# Substitutions in a nanobody designed against RimP

The target is ribosome maturation factor RimP from Actinomycetaceae.

Target sequence: MAHPARDARLEELLGPVVAREDLELDTVVRTRSGGTPLVRVTVDTPLVEGAGEQARVDSDTLAAVSRAVSAALDRADPIDGEYLLEVSTPGAERELTEPRHWKRQVGLPVRVKLRDGGHVSGRVRAADDVSATLETDGGTTTIEYANMKKARARVELGSKD

Starting nanobody, numbered sequentially along its chain: QVQLVETGGGLVQPGGSLRLSCTASGFTLNNYEMNWVRQAPGKGLEWLSGILAGKNVAYYADSVKGRFTISRDNAKNTLYLQMNSLQPDDTAVYFCAKAREDIPGPYDFSGFDIWGQGTQVTVSS

Modelled complex:
């Protein structure tokens, strides 16, 4: 997959729309599907710090927010021509690029690529606005987000999956 | 006569791909929200994906996001479900369904007034 480009202007437009549906906007990216322009809107439940596992977005809520996003894009008409709009939740192995992504991941596994070239894998013990603390095979370590090159949520699967 | 007919099911190995088709007769597909739903053996109905009326706007259940793609070809009055990275627990009868005009969306499936007969997908080595 080509590297999708986040669209800050569309995120600013759609954030309030998604919030009105009691959801949190994660990202809006513009890309292509088979040569057709594609706008991919990712939504999630609002982060509840300290709640452990976060609530999921159900199908009726996805339908409702999809209609709201579509209507808002129609009214603003920010994109010329026909395009595809996809609305969904983040995938199980989402990239972690903001403190709120890390806070959602508390209790769950991650893999981090450090700016110095190293890797760290472990389960998130805690996360704040500047750093995350991981439980690894080598013990507990705290890593500032500024020292991370890339980080991704991981799924706990069996060894042969 | 109004109907939906699914085709394209079959036997596929794990990791494989399959494309389901759903052809509508007696109404224009593009005028309604259209959906894919499945029923695994011994299980209830599971909603998978929907596409809005008159718009290329799609939404997906977590279980299929990133693996399945819903689309529509208005010239053929046909709805599609492209299924990639199939696994044994994707084995099910797959249905397409039309949302009711006055109750659009899944709403415990009571929001769907026309269903196809279903097509069997079996994922097995």
């Amino acid at each position: 997959m080509a590297h999708p480009a986040r669209d800050a202007r569309l995120e600013e437009l759609l954030g309030p729309v998604v919030a009105r549906e009691d959801l949190e906007l994660d990202t809006v990216v513009r890309t292509r599907s088979g040569g057709t322009p594609l706008v991919r809107v990712t939504v999630d439940t609002p982060l509840v710090e300290g709640a452990g596992e976060q609530a999921r977005v159900d199908s009726d809520t996805l339908a409702a927010v999809s209609r709201a996003v579509s209507a808002a894009l129609d009214r603003a008409d920010p994109i010329d021509g026909e395009y595809l709009l996809e609305v969904s939740t983040p995938g199980a192995e989402r990239e972690l690029t903001e403190p709120r992504h890390w806070k959602r991941q508390v209790g769950l596994p991650v893999r981090v690529k450090l700016r110095d070239g190293g890797h760290v894998s472990g389960r998130v013990r805690a996360a704040d606005d500047v750093s995350a603390t991981l439980e690894t095979d080598g013990g507990t370590t705290t890593i500032e987000y500024a020292n991370m090159k890339k980080a991704r949520a991981r799924v706990e699967l069996g060894s042969k999956d | 006569q109004v109907q939906l007919v699914e085709t394209g099911g079959g036997l596929v190995q794990p990791g494989g791909s399959l494309r389901l088709s759903c052809t509508a007769s007696g109404f224009t597909l593009n005028n309604y929200e259209m959906n894919w739903v499945r029923q695994a053996p011994g299980k209830g109905l599971e909603w998978l994906s929907g596409i809005l009326a008159g718009k290329n706007v799609a939404y997906y259940a977590d279980s299929v996001k990133g693996r399945f793609t819903i689309s529509r070809d208005n010239a053929k009055n046909t709805l599609y479900l492209q299924m990639n990275s199939l696994q044994p627990d994707d084995t099910a009868v797959y249905f397409c369904a039309k949302a009711r005009e006055d109750i659009p969306g899944p709403y415990d499936f009571s929001g769907f007034d026309i269903w196809g007969q279903g097509t069997q997908v079996t994922v097995s080595s």

All structures and outcomes here are computed predictions, and none has been checked by experiment.

## Round 1: V57T and P106S

The binder's V57, in CDR2, rests against target L85, while P106, in CDR3, only grazes target D60. Replacing them with threonine and serine is predicted to diminish binding relative to the starting design. The variant cannot be placed reliably on RimP. A hydroxyl beside a leucine or a more flexible CDR3 could each be responsible.

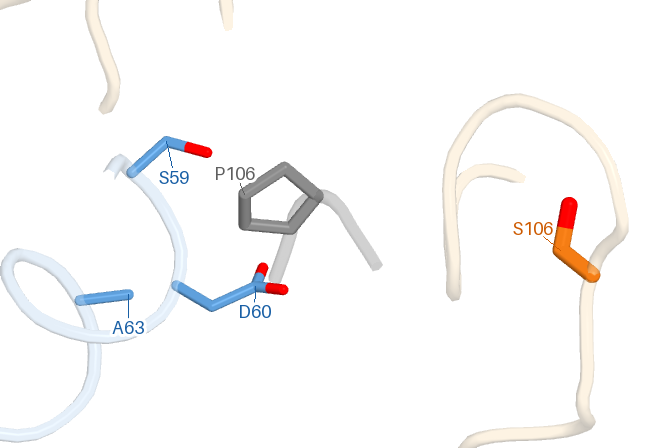
P106S is overlaid on the earlier pose near target S59, D60 and A63, with the old side chain gray, the new one orange and target residues blue. These views use one predicted model apiece and draw its polar contacts as dashes; only those that persist from model to model count as bonds in the text.

## Round 2: L52N and V57Y

Two CDR2 residues change: L52, which lies against target R67, and V57, the partner of target L85. The modelled interaction gets weaker, and no dependable binding geometry emerges. Asparagine offers less nonpolar surface than leucine, and tyrosine may be too large for the space valine fills, but their effects cannot be separated.

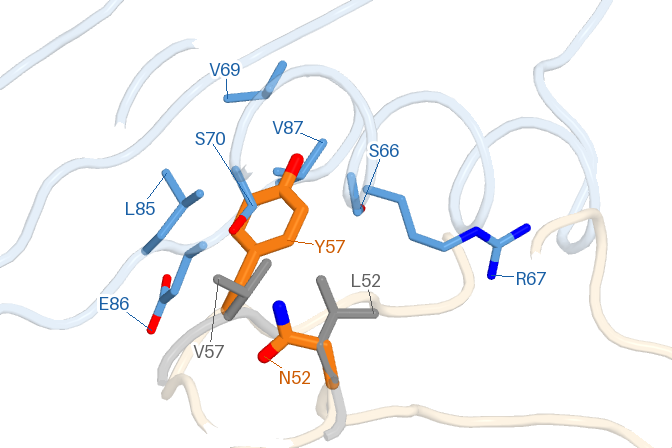
V57Y and L52N are superimposed on the earlier pose beside target S66, R67, S70 and L85.

## Round 3: Y59H and P106Y

In CDR2, Y59 spans target L62 and A63 on a helix and V87 on a strand. It becomes histidine, while P106, at the fringe of target D60, becomes tyrosine. The result is a predicted loss, with the binder's position uncertain. The smaller, more polar histidine may cover the hydrophobic patch poorly, or the added ring may disturb CDR3.

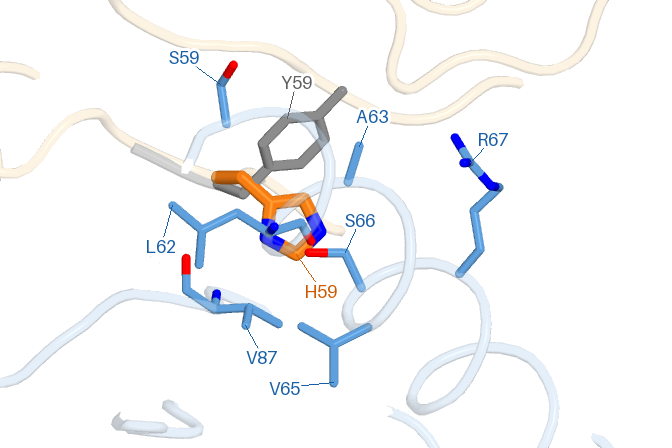
Y59H is laid onto the earlier pose among target L62, A63, S66 and V87.

## Round 4: P104E

P104 in CDR3 makes only glancing contact with target R67. Glutamate here is predicted to destabilize the complex. Although an acid could in principle pair with the arginine, the model settles on no convincing arrangement. So small an original contact hardly explains the loss, which suggests that proline's restraint on the loop backbone matters.

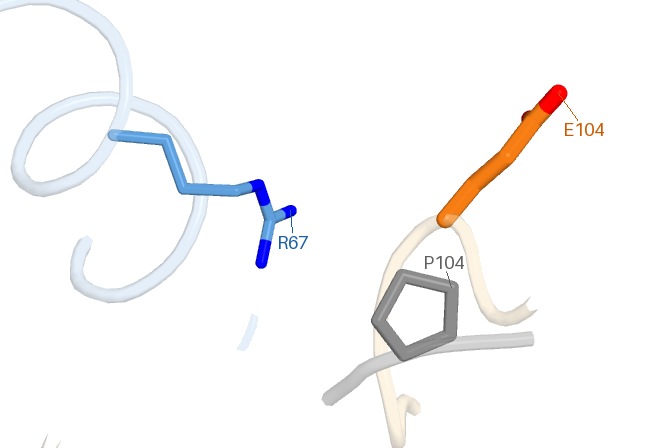
P104E is shown on the earlier pose with target R67.

## Round 5: V57T and A58T

Threonine replaces both V57, which contacts target L85, and its CDR2 neighbor A58, whose backbone hydrogen-bonds to those of target L85 and V87. The pair is predicted to be damaging, and the new contacts cannot be assigned. Backbone pairing requires two chains to lie close together, so extra bulk or polarity at either position might hinder it.

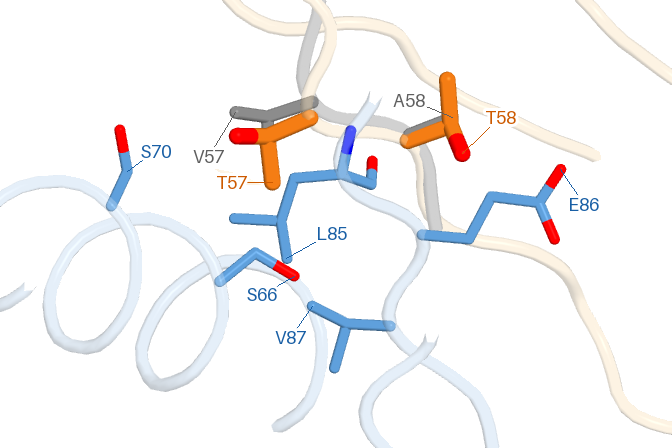
V57T and A58T are overlaid on the earlier pose alongside target L85, E86 and V87.

## Round 6: E33Q and P106R

E33 in CDR1 forms a salt bridge with target R67, and P106 brushes target D60. With glutamine and arginine in their places, the modelled interaction gets weaker and the docking becomes unclear. Glutamine lacks the charge needed for the bridge, while arginine removes a proline restraint. Both also make the binder more positive, which may be unwelcome near R67.

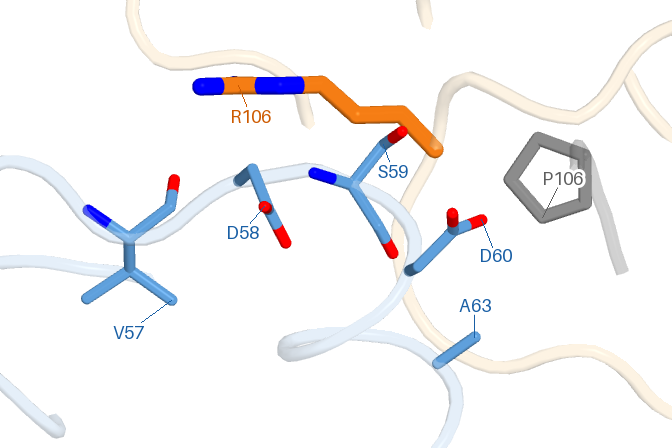
P106R is superimposed on the earlier pose near target D58, S59, D60 and A63.

## Round 7: L52Q and Y59D

The binder's L52 leans on target R67, and its Y59 covers target L62, A63 and V87. Changing them to glutamine and aspartate is predicted to diminish binding, so the starting sequence remains the best design so far. No trustworthy bound structure results. Both substitutions plausibly sacrifice nonpolar packing, and aspartate would be costly to bury against hydrophobic residues.

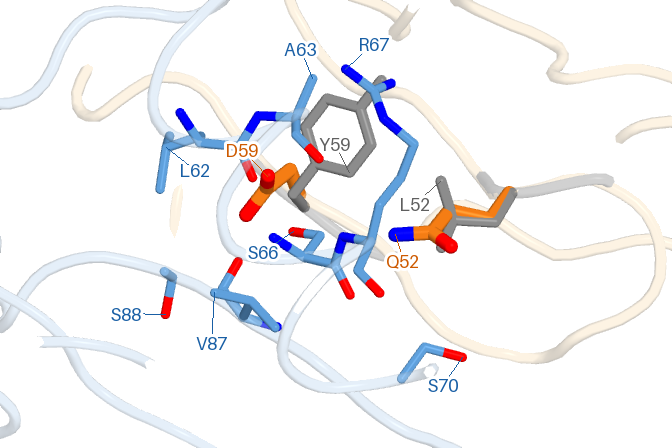
Y59D and L52Q are laid onto the earlier pose with target L62, A63, R67 and V87.

## Round 8: N56Y

N56 in CDR2 touches target L84 and shares a backbone hydrogen bond with target L85. Tyrosine at this position is predicted to boost binding, and the substitution is carried forward. Y56 keeps both interactions, so a change of partners does not explain the gain. Its ring may simply offer L84 a broader nonpolar surface.

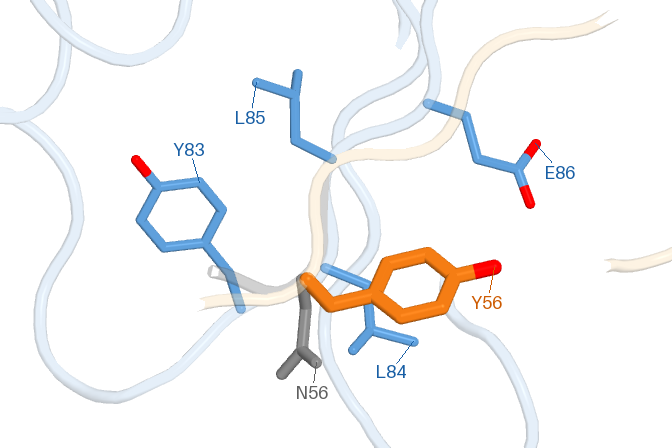
N56Y is shown beside target Y83, L84, L85 and E86.

## Round 9: Y56R and A58I

Arginine replaces the binder's new Y56, next to target L84, and isoleucine replaces A58, which pairs with the backbone of target L85 and V87. Against the best design so far, this is a large predicted loss. The binder no longer adopts a well-defined position. A charge may suit L84 poorly, or the branched isoleucine may push the paired backbones apart.

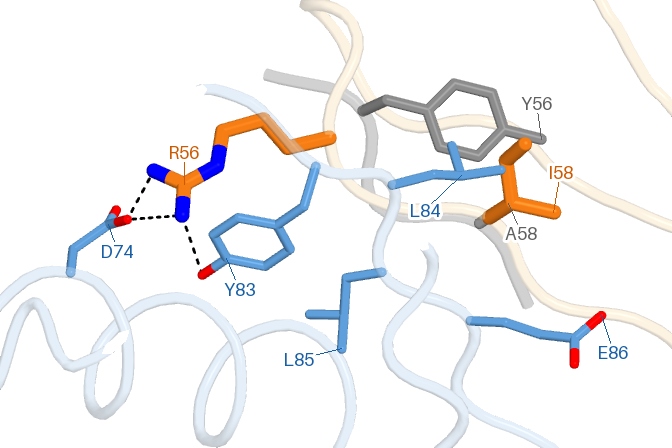
The binder's Y56R and A58I appear with target D74, Y83, L84, L85 and E86.

## Round 10: K55Y and Y59I

In the best design so far, CDR2 residue K55 forms a salt bridge with target D74 and a hydrogen bond with target Y83. Y59 contacts target L62, A63, S66 and V87. Substituting tyrosine and isoleucine, respectively, is predicted to destabilize the complex severely, leaving its geometry unresolved. Tyrosine cannot supply lysine's charge, and isoleucine lacks the reach of an aromatic ring. Either deficit could account for the outcome.

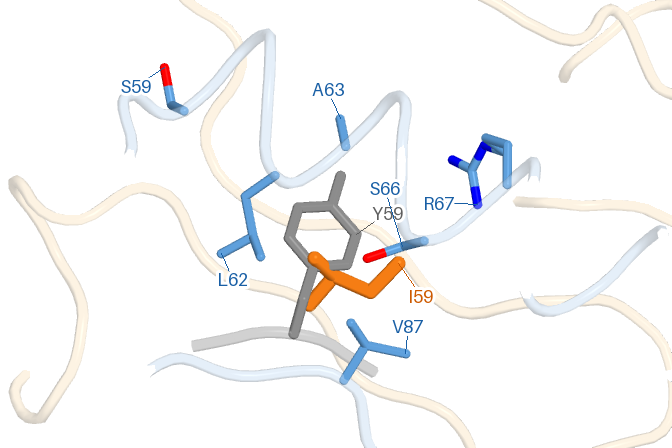
Y59I is shown among target L62, A63, S66 and V87.

## Round 11: V57T

The binder's V57, now nestled against target S70 and L85, changes to threonine on its own. The modelled interaction gets much weaker, and no reliable placement is found. The two side chains are almost the same shape, differing by a hydroxyl in place of a methyl. The likely problem is therefore polarity: a buried hydroxyl gives up water and needs a partner in return. This substitution may also have contributed to the losses in rounds 1 and 5.

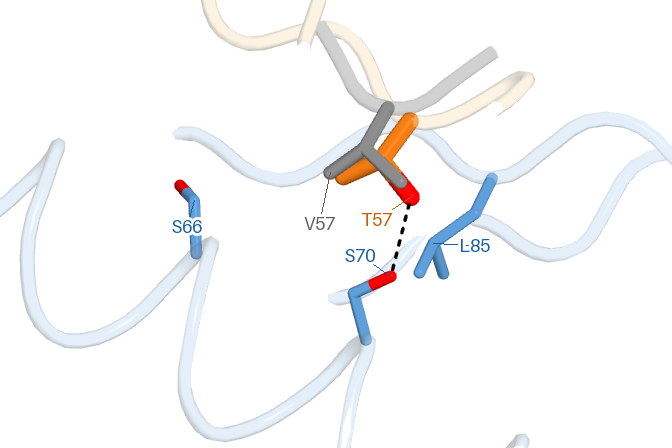
V57T is shown with target S66, S70 and L85.

## Round 12: E33D

Aspartate shortens the binder's E33, the salt-bridge partner of target R67, by one methylene. The substitution is predicted to be tolerated, but brings no clear gain and is not retained. D33 still forms the bridge. The flexible arginine can probably reach either acid, which suggests that exact length matters little here.

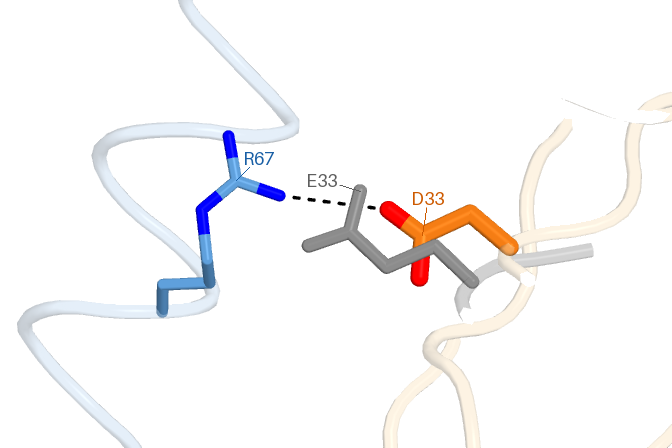
E33D is shown next to target R67.

## Round 13: L52E

The binder's L52, which sits against S66 and R67 on the target helix, becomes glutamate. This is predicted to be highly damaging, and the model gives no dependable contacts. Leucine probably uses the hydrocarbon stem of the arginine, where a carboxylate would fit poorly despite the positive charge nearby. The earlier losses involving L52N and L52Q agree with that reading, although each included a second substitution.

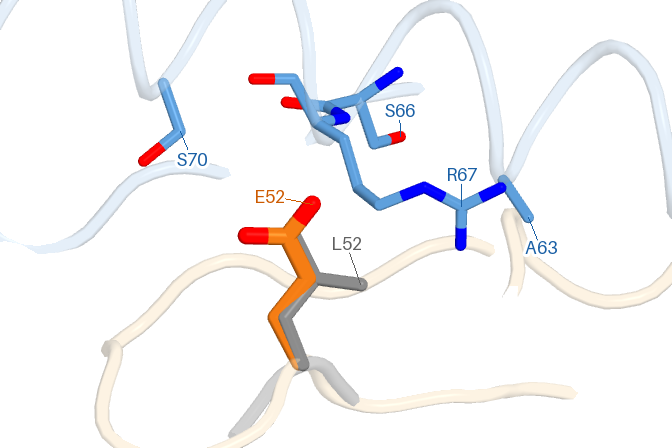
L52E is overlaid on the earlier pose beside target A63, S66, R67 and S70.

## Round 14: Y107G

Y107 in CDR3 presses against target D60 and hydrogen-bonds to it through the binder's backbone. Removing the side chain is predicted to stabilize the complex greatly, and Y107G joins N56Y in the best design so far. G107 keeps the hydrogen bond and gives up the packing. The ring may have crowded the aspartate or shielded it from water, or glycine may allow a more comfortable turn. The contacts alone do not explain a gain of this size.

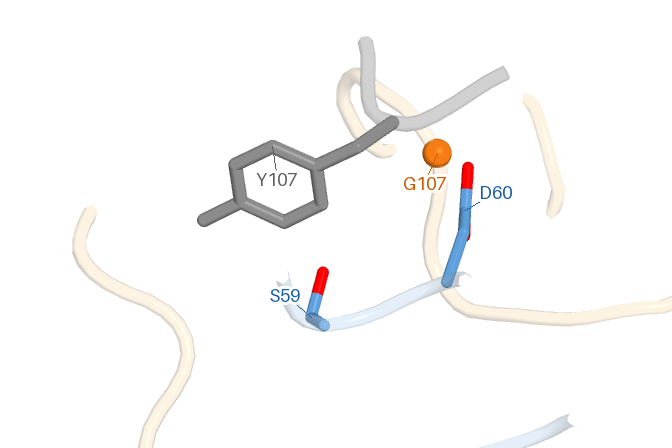
Y107G is shown near target S59 and D60.

## Round 15: I103R

I103 in CDR3, just within reach of target R67, is exchanged for arginine. Predicted binding is essentially unchanged, and isoleucine stays. R103 makes no persistent contact with RimP. It probably points into solvent, where its charge can be accommodated without much effect on the interface.

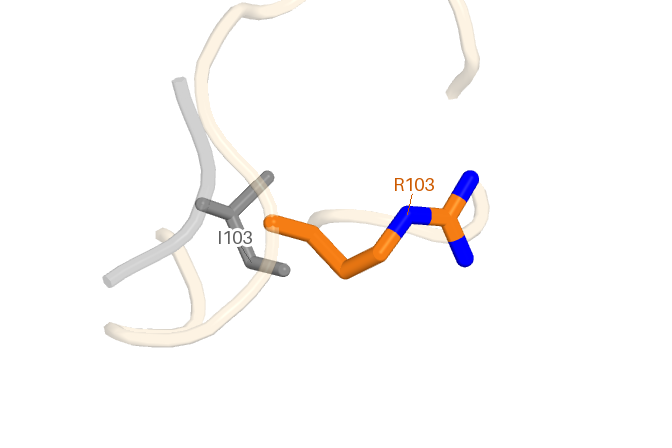
I103R is shown with no target residue close enough to be drawn.

## Round 16: Y56W

Tryptophan enlarges the ring of the binder's Y56, which meets target L84 and bonds to the backbone of target L85. The change is predicted to be neutral and is not carried forward. W56 preserves both interactions, suggesting that more ring surface adds little. In the binder's framework, D62 and K65 lose their hydrogen bonds to target T89, while D62 gains a salt bridge with target R56. These shifts may offset one another.

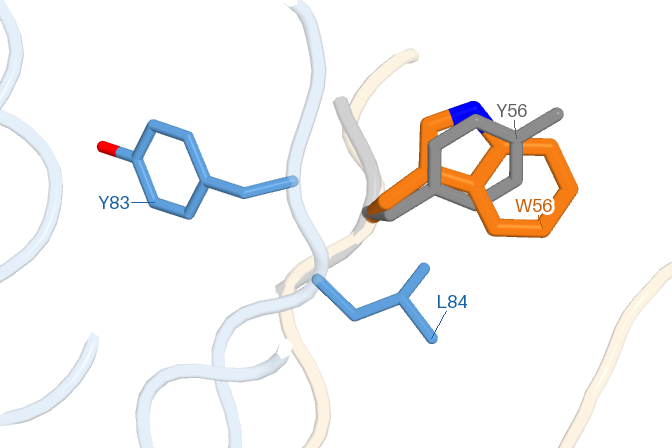
Y56W is shown beside target Y83 and L84.

## Round 17: Y56N and E101P

The binder's Y56, in contact with target L84 and L85, returns to asparagine. Meanwhile E101, a CDR3 residue with no lasting target contact, becomes proline. Together they are predicted to be advantageous, and both are kept.

N56 retains the packing against L84 and the backbone bond to L85, and P101 acquires no steady partner, so the contacts leave the gain unexplained. Since tyrosine outperformed asparagine in round 8, proline may be helping by shaping CDR3. However, the loop has changed since then, and E101P is never tested alone.

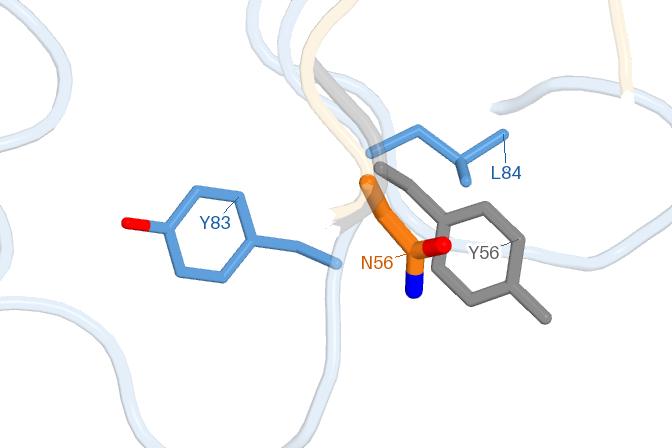
Y56N is shown with target Y83 and L84.

## The final design

The best design overall comes from round 17. It differs from the start by E101P and Y107G, and its modelled interaction is much stronger, with a confidently predicted interface.

Final sequence: QVQLVETGGGLVQPGGSLRLSCTASGFTLNNYEMNWVRQAPGKGLEWLSGILAGKNVAYYADSVKGRFTISRDNAKNTLYLQMNSLQPDDTAVYFCAKARPDIPGPGDFSGFDIWGQGTQVTVSS

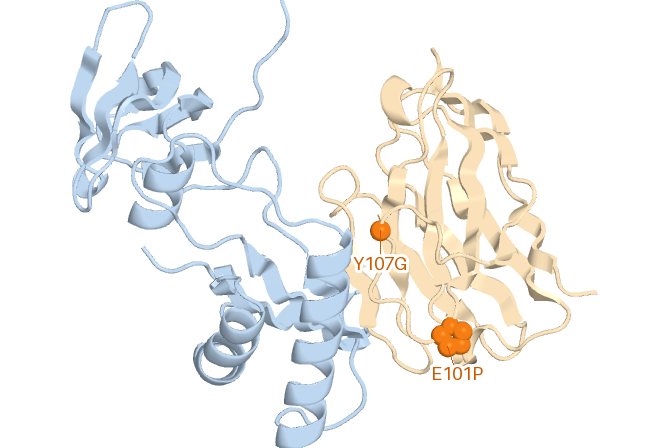
The whole final complex is shown with the target pale blue, the binder pale orange and the side chains that differ from the start as orange spheres.

## What RimP wants from a binder

The predictions favor a binder that pairs its backbone with the target strand at L85 and V87, using positions 56, 58 and 60, while its side chains cover the adjoining helix. The preferred residues are nonpolar L52 against target R67, compact V57 against target S70 and L85, small A58, and aromatic Y59 across target L62, A63, S66 and V87. Binder position 56 accepts asparagine, tyrosine or tryptophan.

Around this core, the binder's K55 pairs with target D74, and either acid serves at position 33, although its bridge to target R67 is not seen in the final model. The framework contributes too: W47 meets target S59 and L62, and D62 and K65 hydrogen-bond to target T89. In CDR3, backbone shape appears more important than bulk. The favored loop has prolines at 101, 104 and 106, and a glycine at 107 whose backbone bonds to target D60.

The clearest predicted liabilities are a hydroxyl at binder position 57, an acid at 52 or 104, and a bulky ring at 107. Replacing K55, A58, Y59 or P106 also looks unfavorable, though that evidence comes only from paired substitutions.